The target is a GatB/YqeY domain-containing protein from the unclassified Parcubacteria group.

Target sequence: MSLKQKIQEDLNSALKARENLKRVVLSSLLSAIHNKEIEKRTIQKLQEAAELTDEEIIKVIQTEIKKRKQAIELYEKGNRPELAKKEKEEMDILLKYILI

Starting antibody Fv, with heavy (HC) and light (LC) chains each numbered sequentially: VH: EVQLQQSGPELVQPGASVKISCKTSGYSFEEYAMHWVKQSHGKSLEWIGGILPIIEIASYKQSFKDKATLTVDKSSSTAYMELNSLTSEDSAVYYCATQLFRYWGQGTLVTVSA VL: DILLTQSPAILSVSPGERVSFSCRASQSISKYLHWFQQRINGSPRLLIEYTSDLRSGIPSRFSGSGSGTDFTLTINSVESEDIADYYCQQILITPVTFGSGTKLEIK

Modelled complex:
């Protein structure tokens, strides 16, 4: 089972369980993966869809985590702890796919 | 060939700290998570936490958040776990393991003497 | 935390027999269940990923099945080198958790 399939299954579960934050984060991640797949197909001039490998998906997730880590630092410097908390929650959702 | 070589056994006194190393080779160290696992004598395996070296972010099981600290040295492809304020309950074998627990170190025995 | 219950604690069989190890999860973990072997004085060794996916280099006499909450590891013809403790692990959600283990003995 691929990492992409695991993420898709977790999104479906979050929809059923009405876990709104998890749903939004995973949906956004799948969109980022899809955009990278489109980019890969174009660069490699493939006639059919080019799926990302698990290693490539890990790099997408790392990028999304870095964005949230940077946002947390900015919100803490700006004394906006409520916004930093939201970014931490989103980052924790993403970390589960890297740390497993 | 993936290899994880841990530092040797430790005999320490209560209240001390210990730092265990896990030197790796044969894969891209910074791109994959490293996990740490505790095995007390006659007991099952317990996940302590994991660290992603490329961004140096660690996550811990709640019971270990005040006990363990995970770090890395990317230049030497080495992961570290420090255990503080040791008690007899910390006596165990400690393992490092790669992402998905696919490859394991040989284990490090920590013995906390009275 | 997801509790994994392994039974029995000890299995004692003769060489060449078929043996099955049971692992039960406290809630559904879909197919996110792995199996490990640990020989005396050894490190855990990953045998099976995602319920049934045999790792490269693991003998074909090992197989896994199940889903949801009930999972089985099977050795279809036990060999003396299979003497070990066997653990299940769930990877659906952190904290990652392991079963209590089943010890395999050869009569």
């Amino acid at each position: 089972m691929s990492l992409k399939q695991k993420i898709q299954e977790d999104l479906n579960s979050a929809l059923k369980a009405r876990e709104n934050l998890k749903r939004v984060v995973l949906s956004s991640l799948l969109s980022a993966i899809h955009n990278k797949e489109i980019e890969k197909r174009t660069i490699q001039k493939l006639q059919e869809a080019a799926e990302l490998t698990d290693e490539e998906i890990i790099k997408v997730i790392q990028t999304e985590i870095k964005k949230r880590k940077q946002a947390i630092e900015l919100y803490e410097k700006g004394n906006r702890p409520e916004l930093a908390k939201k970014e931490k929650e989103e980052m924790d959702i993403l970390l589960k796919y890297i740390l497993i | 060939e993936v290899q994880l070589q841990q530092s040797g056994p430790e005999l320490v006194q209560p209240g001390a700290s210990v730092k265990i190393s896990c030197k790796t080779s044969g894969y891209s160290f910074e791109e994959y998570a490293m996990h740490w696992v505790k095995q007390s004598h006659g007991k099952s395996l317990e996940w302590i936490g994991g660290i992603l070296p490329i961004i140096e972010i660690a996550s811990y099981k709640q019971s270990f958040k005040d006990k363990a600290t995970l770090t890395v040295d990317k230049s030497s492809s080495t992961a570290y776990m420090e255990l503080n304020s040791l008690t007899s309950e910390d006596s165990a074998v400690y393992y490092c393991a790669t992402q998905l627990f696919r490859y394991w170190g040989q284990g490090t025995l920590v013995t906390v003497s009275a | 935390d997801i509790l994994l219950t392994q039974s029995p604690a000890i299995l004692s069989v003769s060489p060449g027999e078929r043996v099955s190890f049971s692992c039960r999860a406290s809630q559904s973990i879909s197919k996110y269940l792995h199996w490990f072997q640990q020989r005396i004085n050894g490190s855990p060794r990953l045998l099976i990923e995602y319920t049934s996916d045999l790792r490269s280099g693991i003998p074909s006499r090992f197989s896994g099945s199940g889903s949801g909450t009930d999972f089985t590891l099977t050795i279809n013809s036990v060999e003396s080198e299979d003497i070990a403790d066997y653990y299940c692990q769930q990877i659906l959600i952190t904290p990652v958790t392991f079963g209590s283990g089943t010890k395999l003995e050869i009569k």

All structures and binding effects described here are computed, not measured.

## Trial 1: LC position 31

Following LC K31R, the complex shows essentially unchanged predicted binding. The lysine has no stable contact with the target, and the arginine only grazes target M1. The starting design remains the reference.

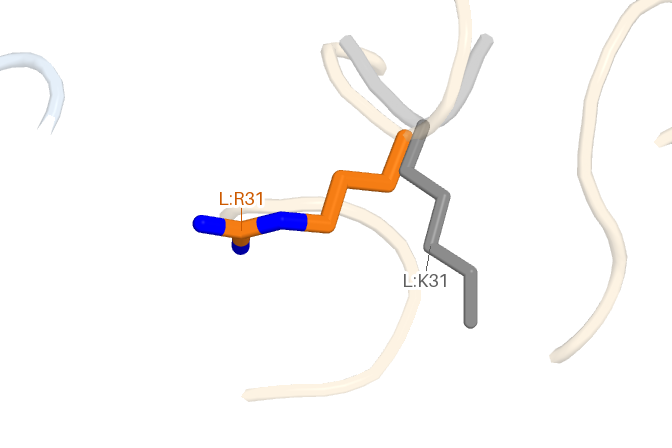
LC K31R, with the old binder overlaid on the new pose and no target residue near enough to draw; close-ups show old side chains in gray, new ones in orange and target residues in blue. Only one of the repeated predictions is pictured each time, with dashes for its possible hydrogen bonds; the description keeps to bonds found in a majority of the models.

## Trial 2: HC positions 50 and 51

The binder carrying HC G50E+I51Q is predicted to underperform the reference. Both original residues lie just within reach of target L99. A charged side chain may fit poorly beside that leucine, but the variant's pose is too uncertain to establish a cause. Neither edit is kept.

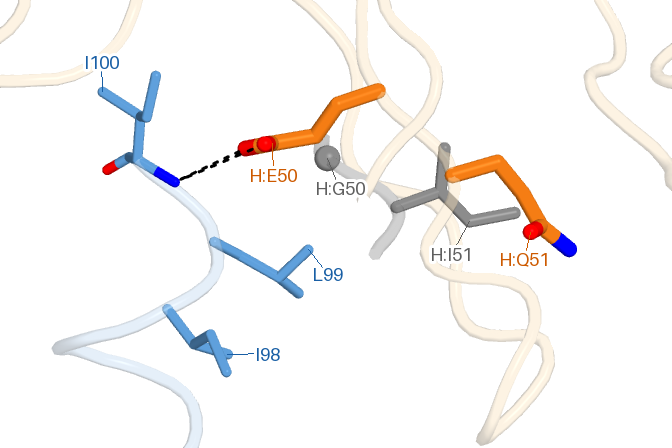
HC G50E+I51Q with target I98, L99 and I100.

## Trial 3: HC position 100

Modelling suggests that, upon HC L100F, the binder gains affinity. The leucine packs against target I100 and shares a backbone hydrogen bond with it. Phenylalanine keeps both interactions and also reaches target D54 and I58, so the larger ring probably fills this site better. The variant becomes the reference.

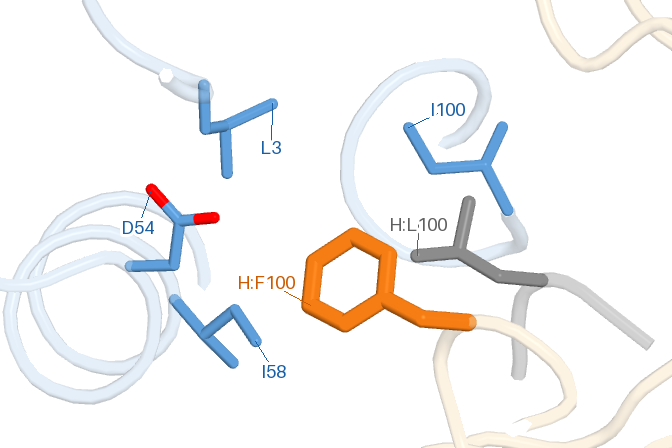
HC L100F with target L3, D54, I58 and I100.

## Trial 4: HC position 99 and LC position 94

After HC Q99R + LC T94I, predicted binding moves downward. The glutamine touches target I58 and hydrogen-bonds to the backbone of target I98 and I100; arginine trades these for a salt bridge to target E55. LC I94 adds packing against target L99 and I100, making the lost glutamine contacts the likelier cause, although neither edit is isolated. Both are dropped.

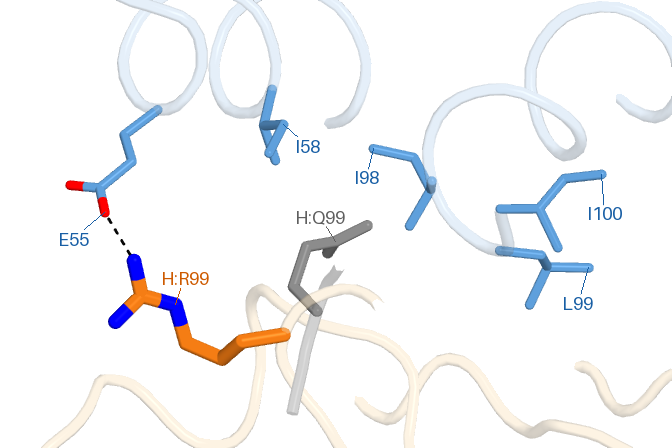
HC Q99R with target E55, I58, I98, L99 and I100.

## Trial 5: LC positions 32 and 94

The LC Y32L+T94L variant is predicted to bind far more tightly than the reference. LC L32 stays against target M1 and K6 but lacks the tyrosine's hydrogen bond to target E9. Where LC T94 only brushes target K96 and L99, leucine packs against both and against target I100, which LC I91 and V96 now also contact. Better burial of the target's hydrophobic C-terminus plausibly contributes, but the gain belongs to the pair. Both edits are carried forward.

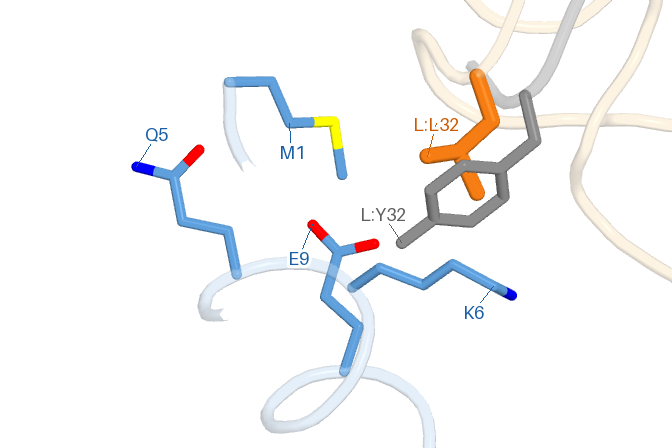
LC Y32L with target M1, Q5, K6 and E9.

## Trial 6: HC position 54

HC I54V is computed to be strongly unfavorable for binding. Isoleucine rests against target K66, whereas valine, one carbon smaller, makes no lasting contact. Farther away, HC F100 loses target E55, and LC Y50 loses its hydrogen bond to the backbone of target L3. These distant losses may explain why so small a change costs so much. The reference stands.

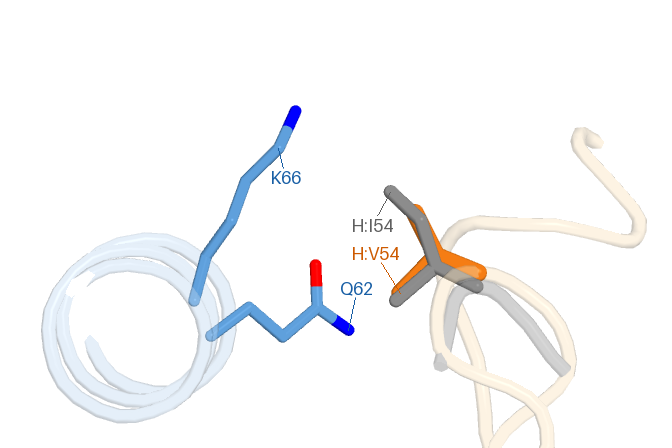
HC I54V with target Q62 and K66.

## Trial 7: HC position 31 and LC position 50

Following HC E31K + LC Y50L, the complex shows severely impaired predicted binding. The charge reversal removes a salt bridge to target K59. Replacing LC Y50 removes packing against target M1, S2 and D54, along with hydrogen bonds to target D54 and the L3 backbone. Neither new residue holds a contact, and the pose shifts. Either loss could explain the decline, and both edits are discarded.

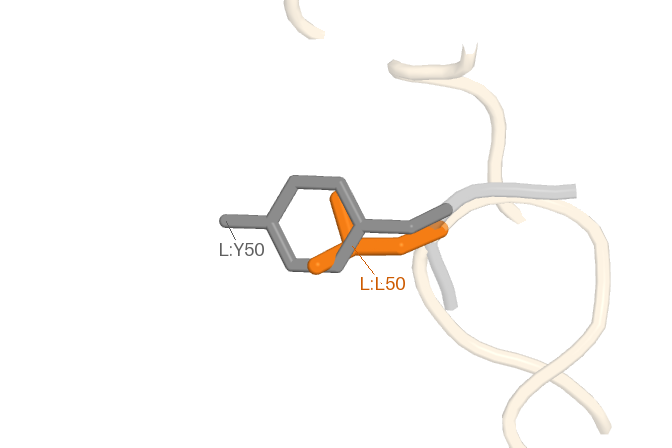
LC Y50L, with the old binder overlaid on the new pose and no target residue near enough to draw.

## Trial 8: HC position 54 and LC position 92

The binder carrying HC I54Q + LC L92Y is predicted to outperform the reference. HC position 54 switches its contact from target K66 to Q62, a polar neighbor that may suit glutamine. LC Y92 keeps the leucine's backbone hydrogen bond to target K6. Elsewhere, HC I57 gains target L95 and LC K31 gains target M1. The contacts single out neither edit, and both enter the reference.

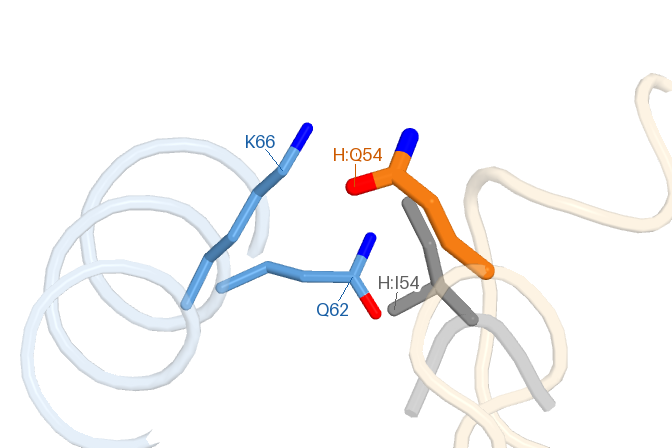
HC I54Q with target Q62 and K66.

## Trial 9: HC position 54 and LC position 91

Modelling suggests that, upon HC Q54V + LC I91A, the binder retains about the same affinity. Valine exchanges target Q62 for K66, alanine preserves the contact with target I100, and LC S30 gains a hydrogen bond to target E9. Unlike in trial 6, valine reaches the target, so its effect seems to depend on the surrounding sequence. The reference is unchanged.

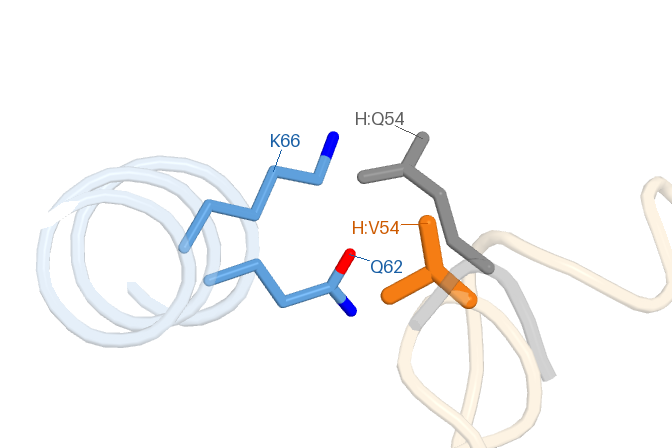
HC Q54V with target Q62 and K66.

## Trial 10: HC positions 30–32 and LC position 91

After HC E30L+E31D+Y32F + LC I91A, predicted binding moves upward. HC L30 and D31 each gain a backbone hydrogen bond to target Q62, and the shorter acid keeps the salt bridge to target K59. HC F32 packs against target E55 and I58, whereas the tyrosine only skims the surface. LC A91 still contacts target I100. The HC loop appears to sit more closely on the target helix, though no single edit can be credited. All four are kept.

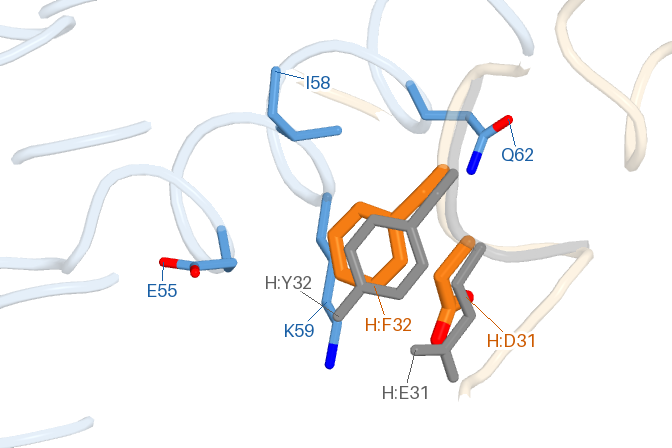
HC E31D+Y32F with target E55, I58, K59 and Q62.

## Trial 11: HC positions 32, 52, 57 and 100

The HC F32L+L52S+I57M+F100H variant is predicted to bind less tightly than the reference. HC L32 loses target E55 and I58, and HC S52 keeps only glancing contact with target L95 and I98. HC M57 retains the isoleucine's partners, while HC H100 trades the phenyl ring's packing for a hydrogen bond to the backbone of target I100. The pose shifts and the salt bridge to target K59 breaks. Reduced hydrophobic packing is a likely cause, and the set is rejected.

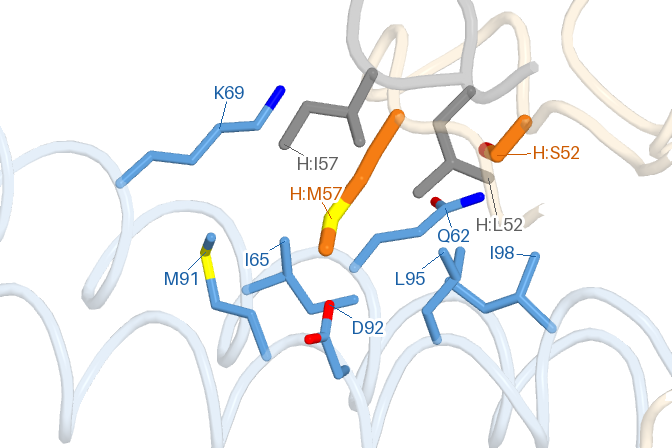
HC I57M+L52S with target Q62, I65, K69, M91, D92, L95 and I98.

## Trial 12: HC position 52 and LC position 53

HC L52V + LC D53L has no clear effect on computed binding. At HC position 52, valine keeps target I98 and exchanges target L95 for Q62. LC position 53 only grazes target M1 with either side chain. Neither edit is adopted.

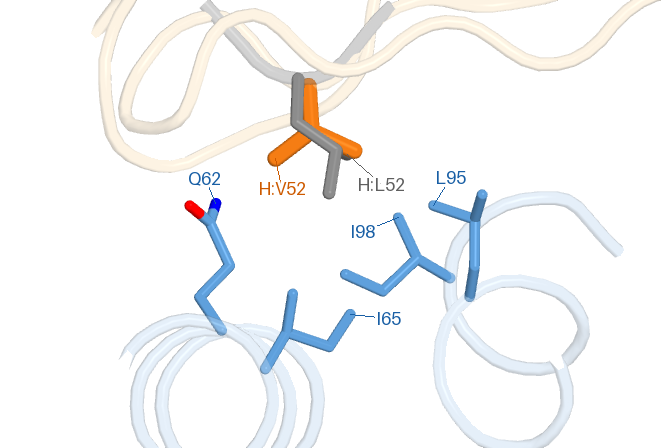
HC L52V with target Q62, I65, L95 and I98.

## Trial 13: LC position 96

Following LC V96L, the complex shows about the same predicted binding. Both side chains lie against target I100, and the extra carbon finds no new partner. The reference keeps valine.

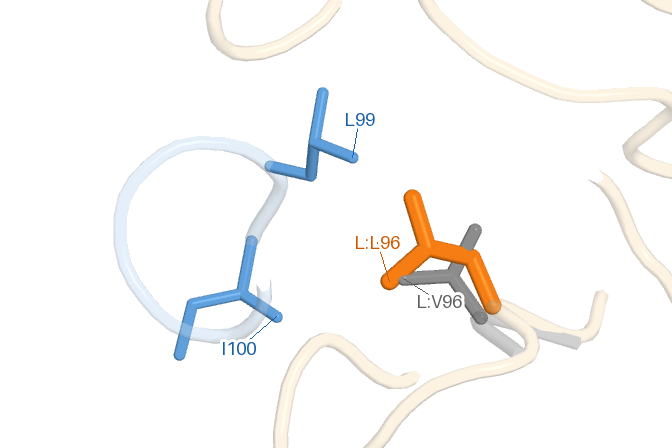
LC V96L with target L99 and I100.

## Trial 14: LC positions 32 and 91

The binder carrying LC L32I+A91G is predicted to roughly match the reference. Isoleucine covers target M1 and K6 as leucine does. Glycine gives up most of the alanine's contact with target I100, perhaps tolerably because LC L94 and V96 still cover that residue. The edits are not retained.

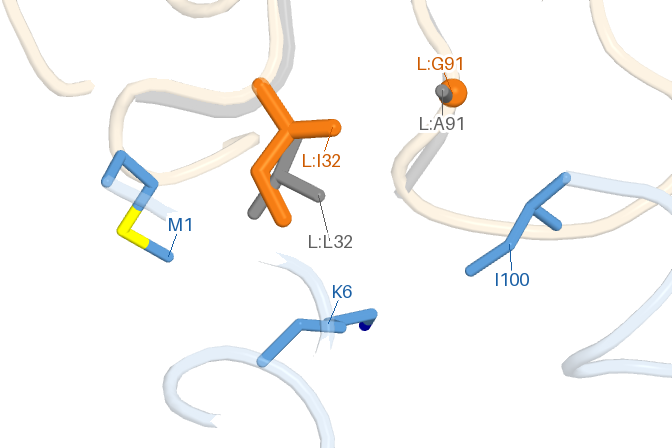
LC L32I+A91G with target M1, K6 and I100.

## Trial 15: HC position 100

Modelling suggests that, upon HC F100H, the binder loses affinity. Phenylalanine contacts target L3, D54 and I58, but histidine keeps only D54. The smaller, more polar ring seems poorly suited to the two aliphatic residues, consistent with trials 3 and 11. The reference keeps phenylalanine.

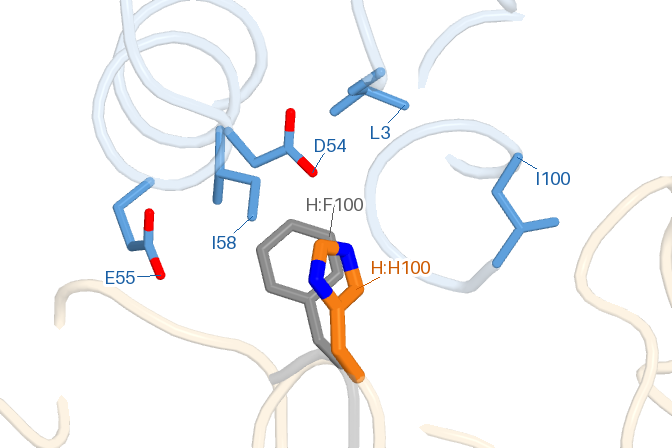
HC F100H with target L3, D54, E55, I58 and I100.

## Trial 16: HC position 55

After HC I55V, predicted binding moves neither clearly up nor down. Valine keeps target K66 and loses target I65, while gaining packing and a backbone hydrogen bond at target K69. These changes appear to offset each other, and the reference stands.

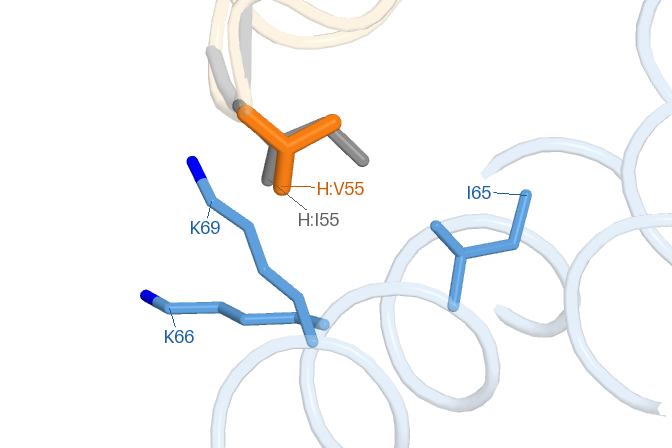
HC I55V with target I65, K66 and K69.

## Final design and target preferences

The best design is that of trial 10, which carries HC E30L+E31D+Y32F+I54Q+L100F and LC Y32L+I91A+L92Y+T94L. It is predicted to bind far better than the starting design, and its interface is modelled with confidence.

Final sequence: VH: EVQLQQSGPELVQPGASVKISCKTSGYSFLDFAMHWVKQSHGKSLEWIGGILPQIEIASYKQSFKDKATLTVDKSSSTAYMELNSLTSEDSAVYYCATQFFRYWGQGTLVTVSA VL: DILLTQSPAILSVSPGERVSFSCRASQSISKLLHWFQQRINGSPRLLIEYTSDLRSGIPSRFSGSGSGTDFTLTINSVESEDIADYYCQQAYILPVTFGSGTKLEIK

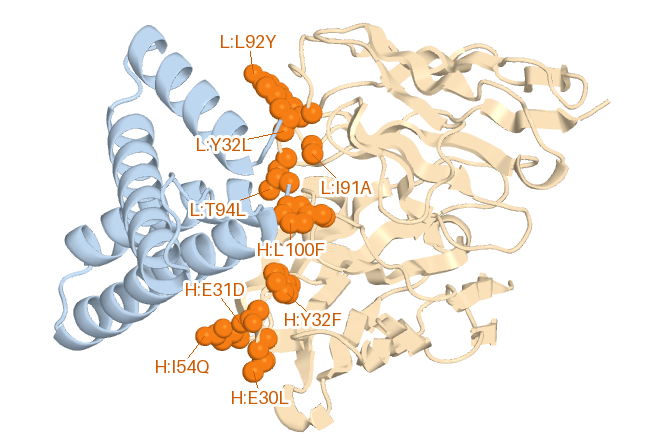
The whole final complex, with the target in pale blue, the binder in pale orange and side chains that differ from the start as orange spheres.

The predictions favor hydrophobic coverage of two target patches. Target L3 and I58 are best served by phenylalanine at HC position 100, which outperforms leucine and histidine in single edits. Target L99 and I100 are covered by aliphatic side chains at LC positions 91, 94 and 96. Leucine at LC position 94, paired with leucine at LC position 32 against target M1 and K6, gives the largest predicted gain.

Around these patches, the favored design keeps specific polar partners: an acid at HC position 31 for target K59, HC Q99 for the C-terminal backbone, and LC Y50 for target D54 and the N-terminal segment. Along the target helices, it uses HC F32 against target E55 and I58, HC Q54 against target Q62 and K66, and aliphatic residues at HC positions 52, 55 and 57.

The predictions disfavor histidine at HC position 100 and, in at least one background, valine at HC position 54. They also disfavor combinations that reverse the charge at HC position 31 and remove LC Y50, replace HC Q99 with arginine, or put polar residues at HC positions 50–52. The conservative swaps tried at HC positions 52 and 55 and LC positions 31, 32, 91 and 96 in otherwise neutral trials appear tolerated, but offer no clear predicted gain.